An arginine on a helix near the far end of the target chain is the most distinctive residue of this site, offering both a charged tip and a long stem for other side chains to lean on. The target was a thioesterase domain-containing protein from Aspergillaceae, and the binder was a nanobody, numbered here sequentially rather than by an antibody scheme. Nothing was measured in a laboratory: the structures were predicted, and every effect was judged by computation.

Target sequence: MPPTTTTTTATKKRRTRSDYLFHQAHQTRWHDNDMYAHLNNTVYTKLFDSIINTYLITHCGMNPFSANNPVENDRTLSLQPGSQTTPQTTTPSPTATPQIGLIISSHCDYFASVSFPDTLELGLRVNKLGRSSVTYEVGVFRRGEDAVKVVGGYTHVFVARETMRPTAGGMDPTVRRGLERLLVADNVGSHEDGGQGPQRAAEKARL

Starting nanobody: QVQLVESGGGLVQPGRSLRLSCAASGYILSNYYVAWYRQAPGKQRELVASIFRSGSTEYADSVKGRFTISRDNGKNTVYLQMNSLKPEDTAVYYCNVGLTGYWGQGTQVTVSS

Backbone model:
């Protein structure tokens, strides 16, 4: 039986790099290890944040610095070689209140440990895309090895910074378009017809 | 790993047409954002055309009105129909799913008199 809304642990354990549609390399650091000489489990949340926000900034037009200075465009983040990023040079709209993503839930399954020194390959996909929400999945691989080590991710709800609530128009269209490039769903769990399925999913996401 | 195989390139005179094909094994292309890119010698790879899961399409300004991306779900293939070819369309053409860094060999398109 295919899962209805939640990916099983067995399915997650079988993830390969090709299940993910955006990738980022990460060099582990000495201080990321816990006293057992493995990457501290709390570090994975930072890795998820890193690849997700890199994608939002470089491919979805988000500029977190302009949310703090709406009249002035701040610098684009500088990223390390080996990531699939292009520096942002676009000027944000001076009349729009920027949206920010609030994390409302997260998950993480650990299948095997990694350590320092390792080169990790992070993979990103979007499992669900609602009117104001998005559910990401991140896979963590060790370079040179096929088996996934960790699968996790979280759900963002996009809100206007001024109100901290979703807007009537939903997610910024530029952000939505960028996230649509990473959307993957099986045929059973996606669009069942041309009229009702996408609208029902959008209505659920508003809640 | 997904394998994407591009085909259909060649040498043609300006004003002619070519149709490129992107065939995949291991994935059902209708479930993904699929895009055609091109890279001319000494230049960065650039997006040419894309088709979303929904069937909606987008094109670079330089090819709008001349190129058409389409999908045949029965054959698990994405096509790029290139009409009114110009010398500046000369490049190696690649297809890709999502925004992965996993590029195939591509197919060479050369437009020259």

That arginine, Arg181, shared its helix with Arg177, Glu180 and Leu182, followed by a loop from Leu183 to Asp186. The site also included Arg17 and Ser18, a strand from Leu21 to His23, and the helical residues Tyr55 and His59. The starting nanobody was the first lead.

Gly101Pro, in CDR3, was predicted to bind more tightly than the start. The glycine had made no lasting contact, whereas the proline rested against the target's His23. Its ring probably helped by adding nonpolar surface, and may also have stiffened the loop. This design became the current lead.

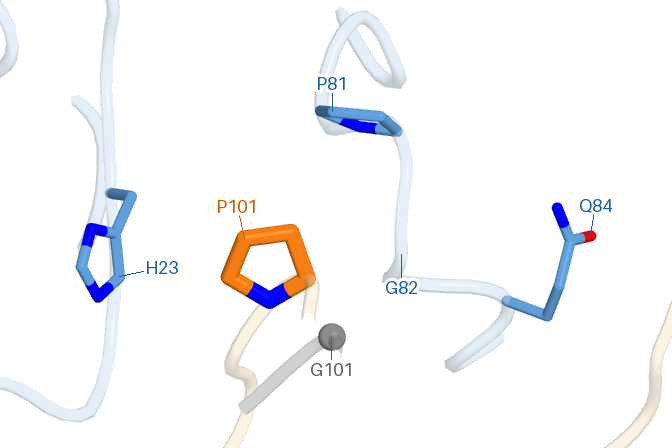
Gly101Pro with the target's His23, Pro81, Gly82 and Gln84, showing the old residue in gray, the new in orange and the target's in blue. Each close-up shows one of several predicted models, with close polar atoms joined by dashes; a bond that most other predictions lack is treated as absent in the text.

Arg53Val, in CDR2, was computed to be favorable. Both side chains touched the target's Leu183, but the nanobody settled differently with valine. Its Asn31 gained a backbone hydrogen bond with the target's Ala185, and its Leu99 reached the target's Leu182. A compact nonpolar group plausibly suited the leucine better than a long charged one. The edit joined Gly101Pro in the current lead.

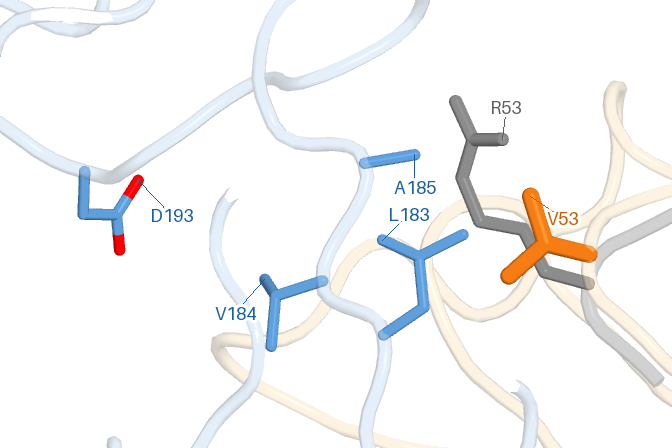
Arg53Val with the target's Leu183, Val184, Ala185 and Asp193.

Tyr102Ser, in CDR3, left predicted binding about the same. The tyrosine had lain against the target's His23, and serine gave up that contact. The ring apparently contributed little, perhaps because the binder's Pro101 also covered the histidine. The current lead stayed as it was.

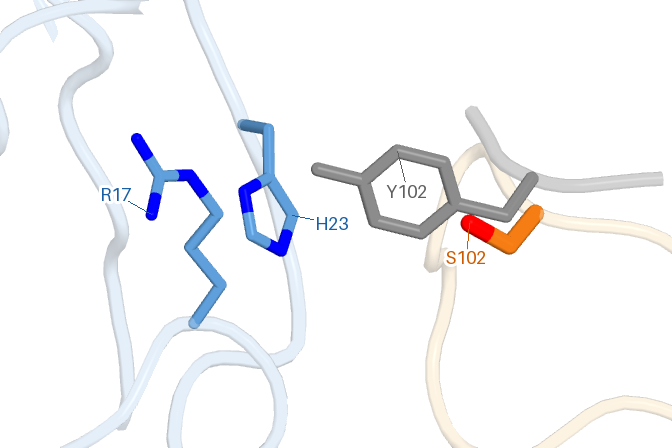
Tyr102Ser with the target's Arg17 and His23.

Ser30Ala, in CDR1, was computed to be neutral. Neither residue engaged the target consistently, so removing the hydroxyl broke no interface bond. The binder's Tyr102 picked up a contact with the target's Arg17, without evident benefit, and the edit was not kept.

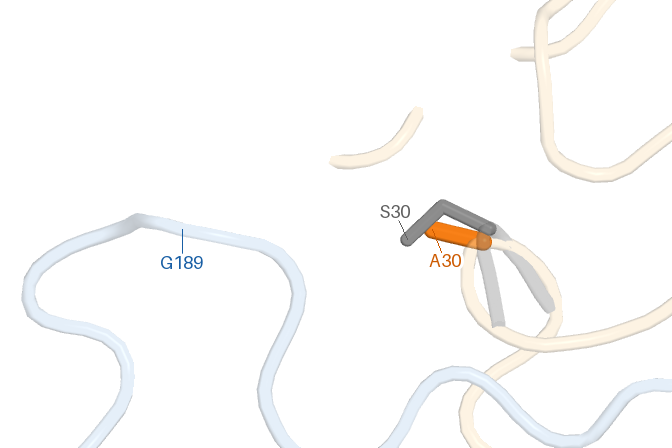
Ser30Ala with the target's Gly189.

With Tyr33Glu, in CDR1, the nanobody was predicted to bind much more weakly. Tyrosine had pressed against the target's Arg181, and glutamate still touched it while adding a salt bridge. The binder's Tyr37 also gained a hydrogen bond to that arginine, but its Leu99 lost the target's Leu182, and its Tyr102 traded His23 for Ser18. An aromatic face probably served Arg181 better than an opposite charge, which is costly to strip of water and would have sat near the target's Glu180. Tyrosine was retained.

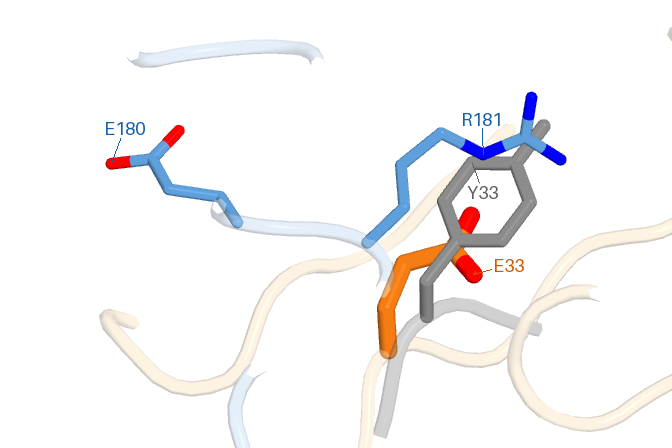
Tyr33Glu with the target's Glu180 and Arg181.

Tyr102Asp made no appreciable difference to predicted binding. Like serine, aspartate lost the contact with the target's His23, and here the nanobody also moved on the target. Two small polar replacements had now matched tyrosine, suggesting a permissive position. The current lead was unchanged.

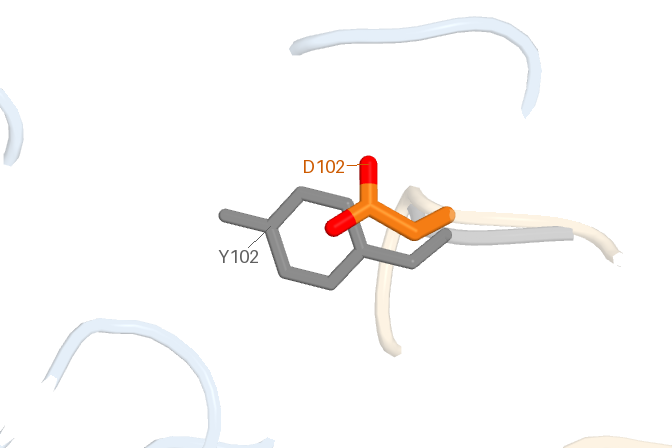
Tyr102Asp with the old binder overlaid on the new pose and no target residue near enough to draw.

Leu99Arg, in CDR3, was computed to be unfavorable. Leucine had nestled among the target's Tyr55, His59 and Leu182 while its backbone hydrogen-bonded to that of Leu21. Arginine preserved the backbone bond and both touched and hydrogen-bonded to His59, but lost Tyr55 and Leu182. A charged tip seemed a poor substitute for leucine in this largely nonpolar niche, and the edit was dropped.

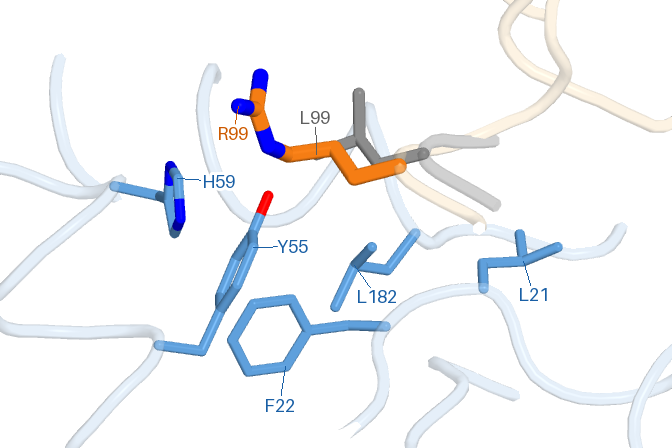
Leu99Arg with the target's Leu21, Phe22, Tyr55, His59 and Leu182.

For Phe52Tyr, in CDR2, predicted binding was essentially level with the current lead. Both rings lay across the target's Arg177, Glu180 and Arg181. Tyrosine added a hydrogen bond to Arg181, and the binder's Tyr102 reached the target's Arg17. The shared ring likely did the useful work, since an exposed hydrogen bond often just replaces one with water. Phenylalanine stayed.

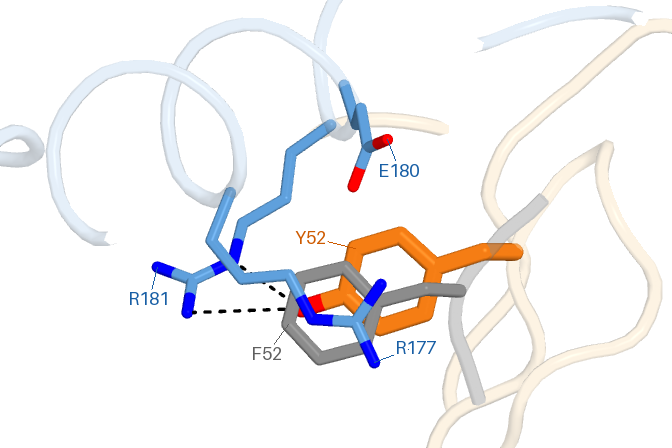
Phe52Tyr with the target's Arg177, Glu180 and Arg181.

The Leu99Ser design was predicted to bind more weakly. Serine kept the backbone bond to the target's Leu21 and formed a hydrogen bond to Arg181, but no longer touched Tyr55, His59 or Leu182. As with arginine, a new polar bond apparently could not repay the loss of nonpolar contact. Leucine remained in the current lead.

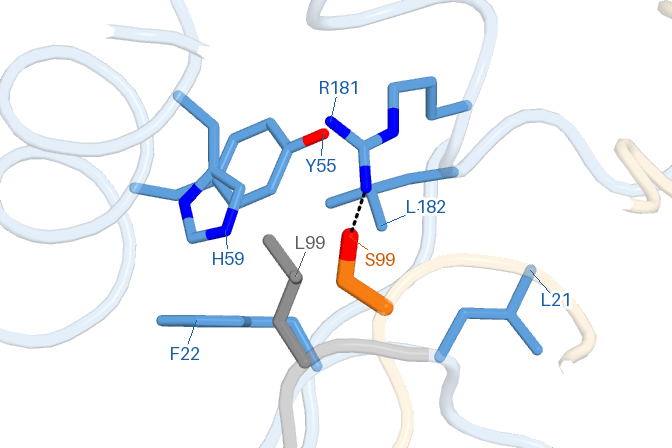
Leu99Ser with the target's Leu21, Phe22, Tyr55, His59, Arg181 and Leu182.

Val53Ile had a neutral computed effect. Valine had touched only the target's Leu183, while the longer isoleucine also reached Val184 and Ala185. Meanwhile the binder's Leu99 lost contact with the target's Leu182. Gain and loss may have cancelled, or both may have mattered little. Either branched nonpolar residue seemed to suit this loop, and valine was kept.

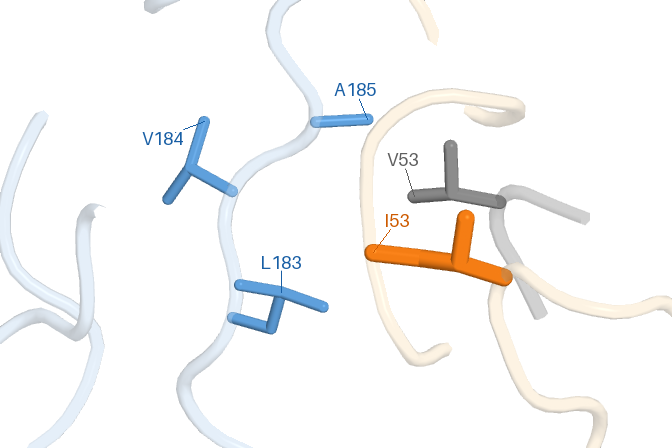
Val53Ile with the target's Leu183, Val184 and Ala185.

Phe52Ile was computed to be strongly unfavorable. Of the target residues under the phenylalanine ring, isoleucine retained Glu180 but lost Arg177 and Arg181. The binder's Ser56 also lost its hydrogen bond to Arg177. Nonpolar character alone was evidently insufficient, probably because a flat ring can span the arginines as a branched chain cannot. The edit was discarded.

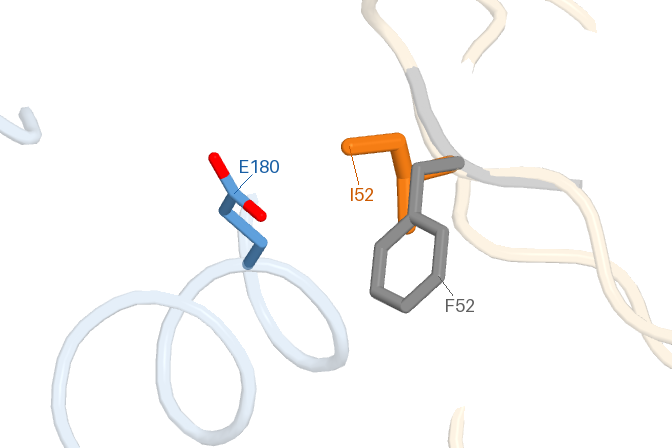
Phe52Ile with the target's Glu180 and the old binder overlaid on the new pose.

Phe52Gly was predicted to bind more weakly than the current lead. Glycine made none of the ring's contacts, and the nanobody repositioned. The target's Arg177 lost both its hydrogen bond with the binder's Ser56 and its salt bridge with Glu58. The binder's Leu99 also left the target's Leu182, while its Tyr102 reached Ser18. This again suggested that the ring supported neighboring interactions, although the contacts did not explain why glycine cost less than isoleucine. Phenylalanine was retained.

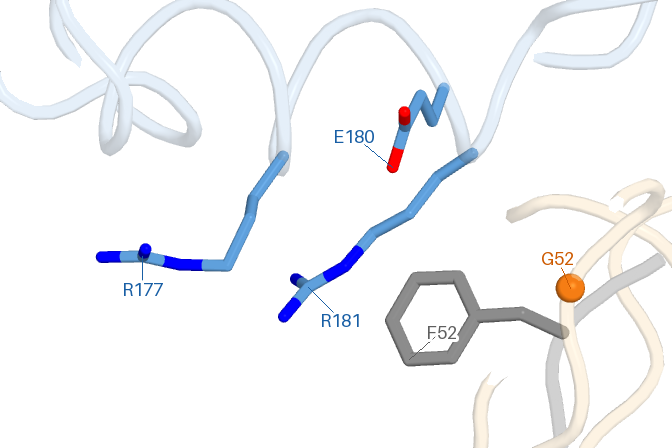
Phe52Gly with the target's Arg177, Glu180 and Arg181.

Asn31Ile, in CDR1, barely altered predicted binding. Asparagine had touched the target's Ala185 and Asp186, with a backbone hydrogen bond to Ala185. Isoleucine kept all of this and added Val184. A bond between main chains can survive a change of side chain, which may explain the tolerance. The edit was not carried forward.

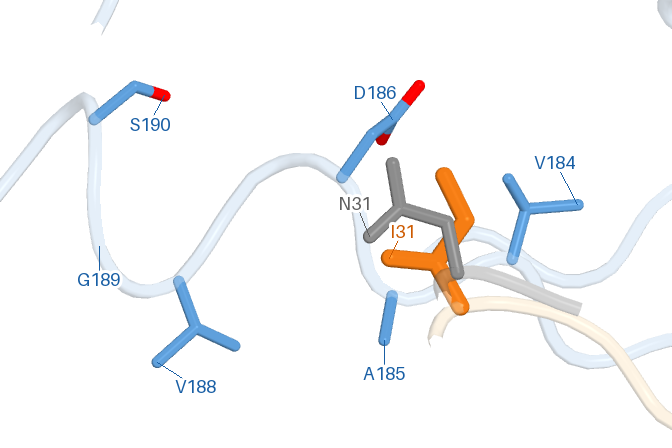
Asn31Ile with the target's Val184, Ala185, Asp186 and nearby Val188, Gly189 and Ser190.

The computed effect of Leu99Trp was unfavorable. Tryptophan held on to the target's Leu21, Tyr55 and His59, reached Phe22 and Arg181, and hydrogen-bonded to Tyr55. However, it lost Leu182, and the binder's Tyr102 came away from the target's His23. The bulky ring probably fitted poorly despite its wider reach. Taken with arginine and serine, it suggested that both size and nonpolar character mattered here, and leucine stayed.

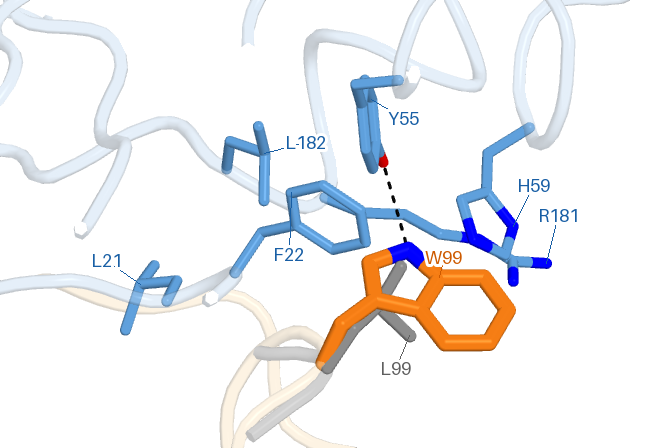
Leu99Trp with the target's Leu21, Phe22, Tyr55, His59, Arg181 and Leu182.

Tyr27Arg, in CDR1, was predicted to bind about as tightly as the current lead. Tyrosine had both leaned on the target's Ser18 and hydrogen-bonded to its backbone. Arginine kept only the hydrogen bond, so the ring appeared dispensable. The current lead did not change.

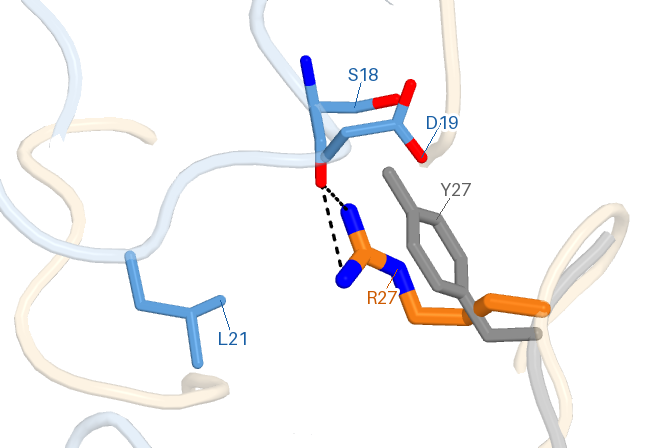
Tyr27Arg with the target's Ser18, Asp19 and Leu21.

The best design overall was Gly101Pro/Arg53Val, which had a confidently modelled interface and was predicted to bind much more tightly than the start.

Final nanobody: QVQLVESGGGLVQPGRSLRLSCAASGYILSNYYVAWYRQAPGKQRELVASIFVSGSTEYADSVKGRFTISRDNGKNTVYLQMNSLKPEDTAVYYCNVGLTPYWGQGTQVTVSS

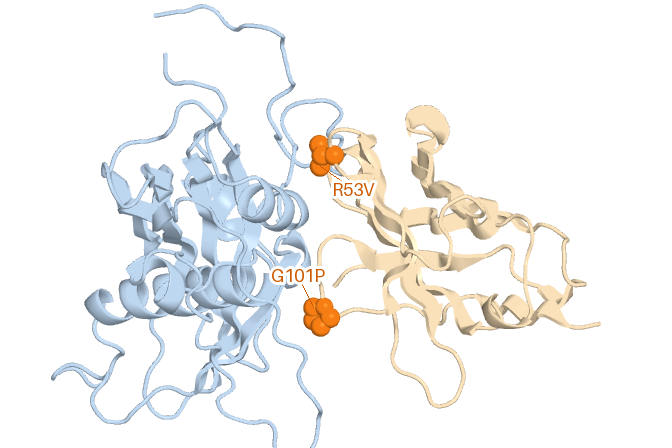
The whole final complex, with the target in pale blue, the binder in pale orange and the side chains from Gly101Pro/Arg53Val as orange spheres.

Against this target, the predictions favor aromatic rings facing the helix that carries Arg177 and Arg181: tyrosine at binder position 33, and phenylalanine or tyrosine at 52, beside the polar bonds from the binder's Ser56 and Glu58. They favor leucine at 99, among the target's Tyr55, His59 and Leu182, with the backbones of binder residues 99 and 100 paired to the target's Leu21. Proline suits position 101 against the target's His23, and valine or isoleucine suits 53 against its Leu183. Binder positions 27, 30, 31 and 102 tolerated the replacements tried. The predictions argue against removing the ring at 52, putting glutamate at 33, or placing a charged, small polar or oversized residue at 99, even when such an edit brings a new hydrogen bond or salt bridge.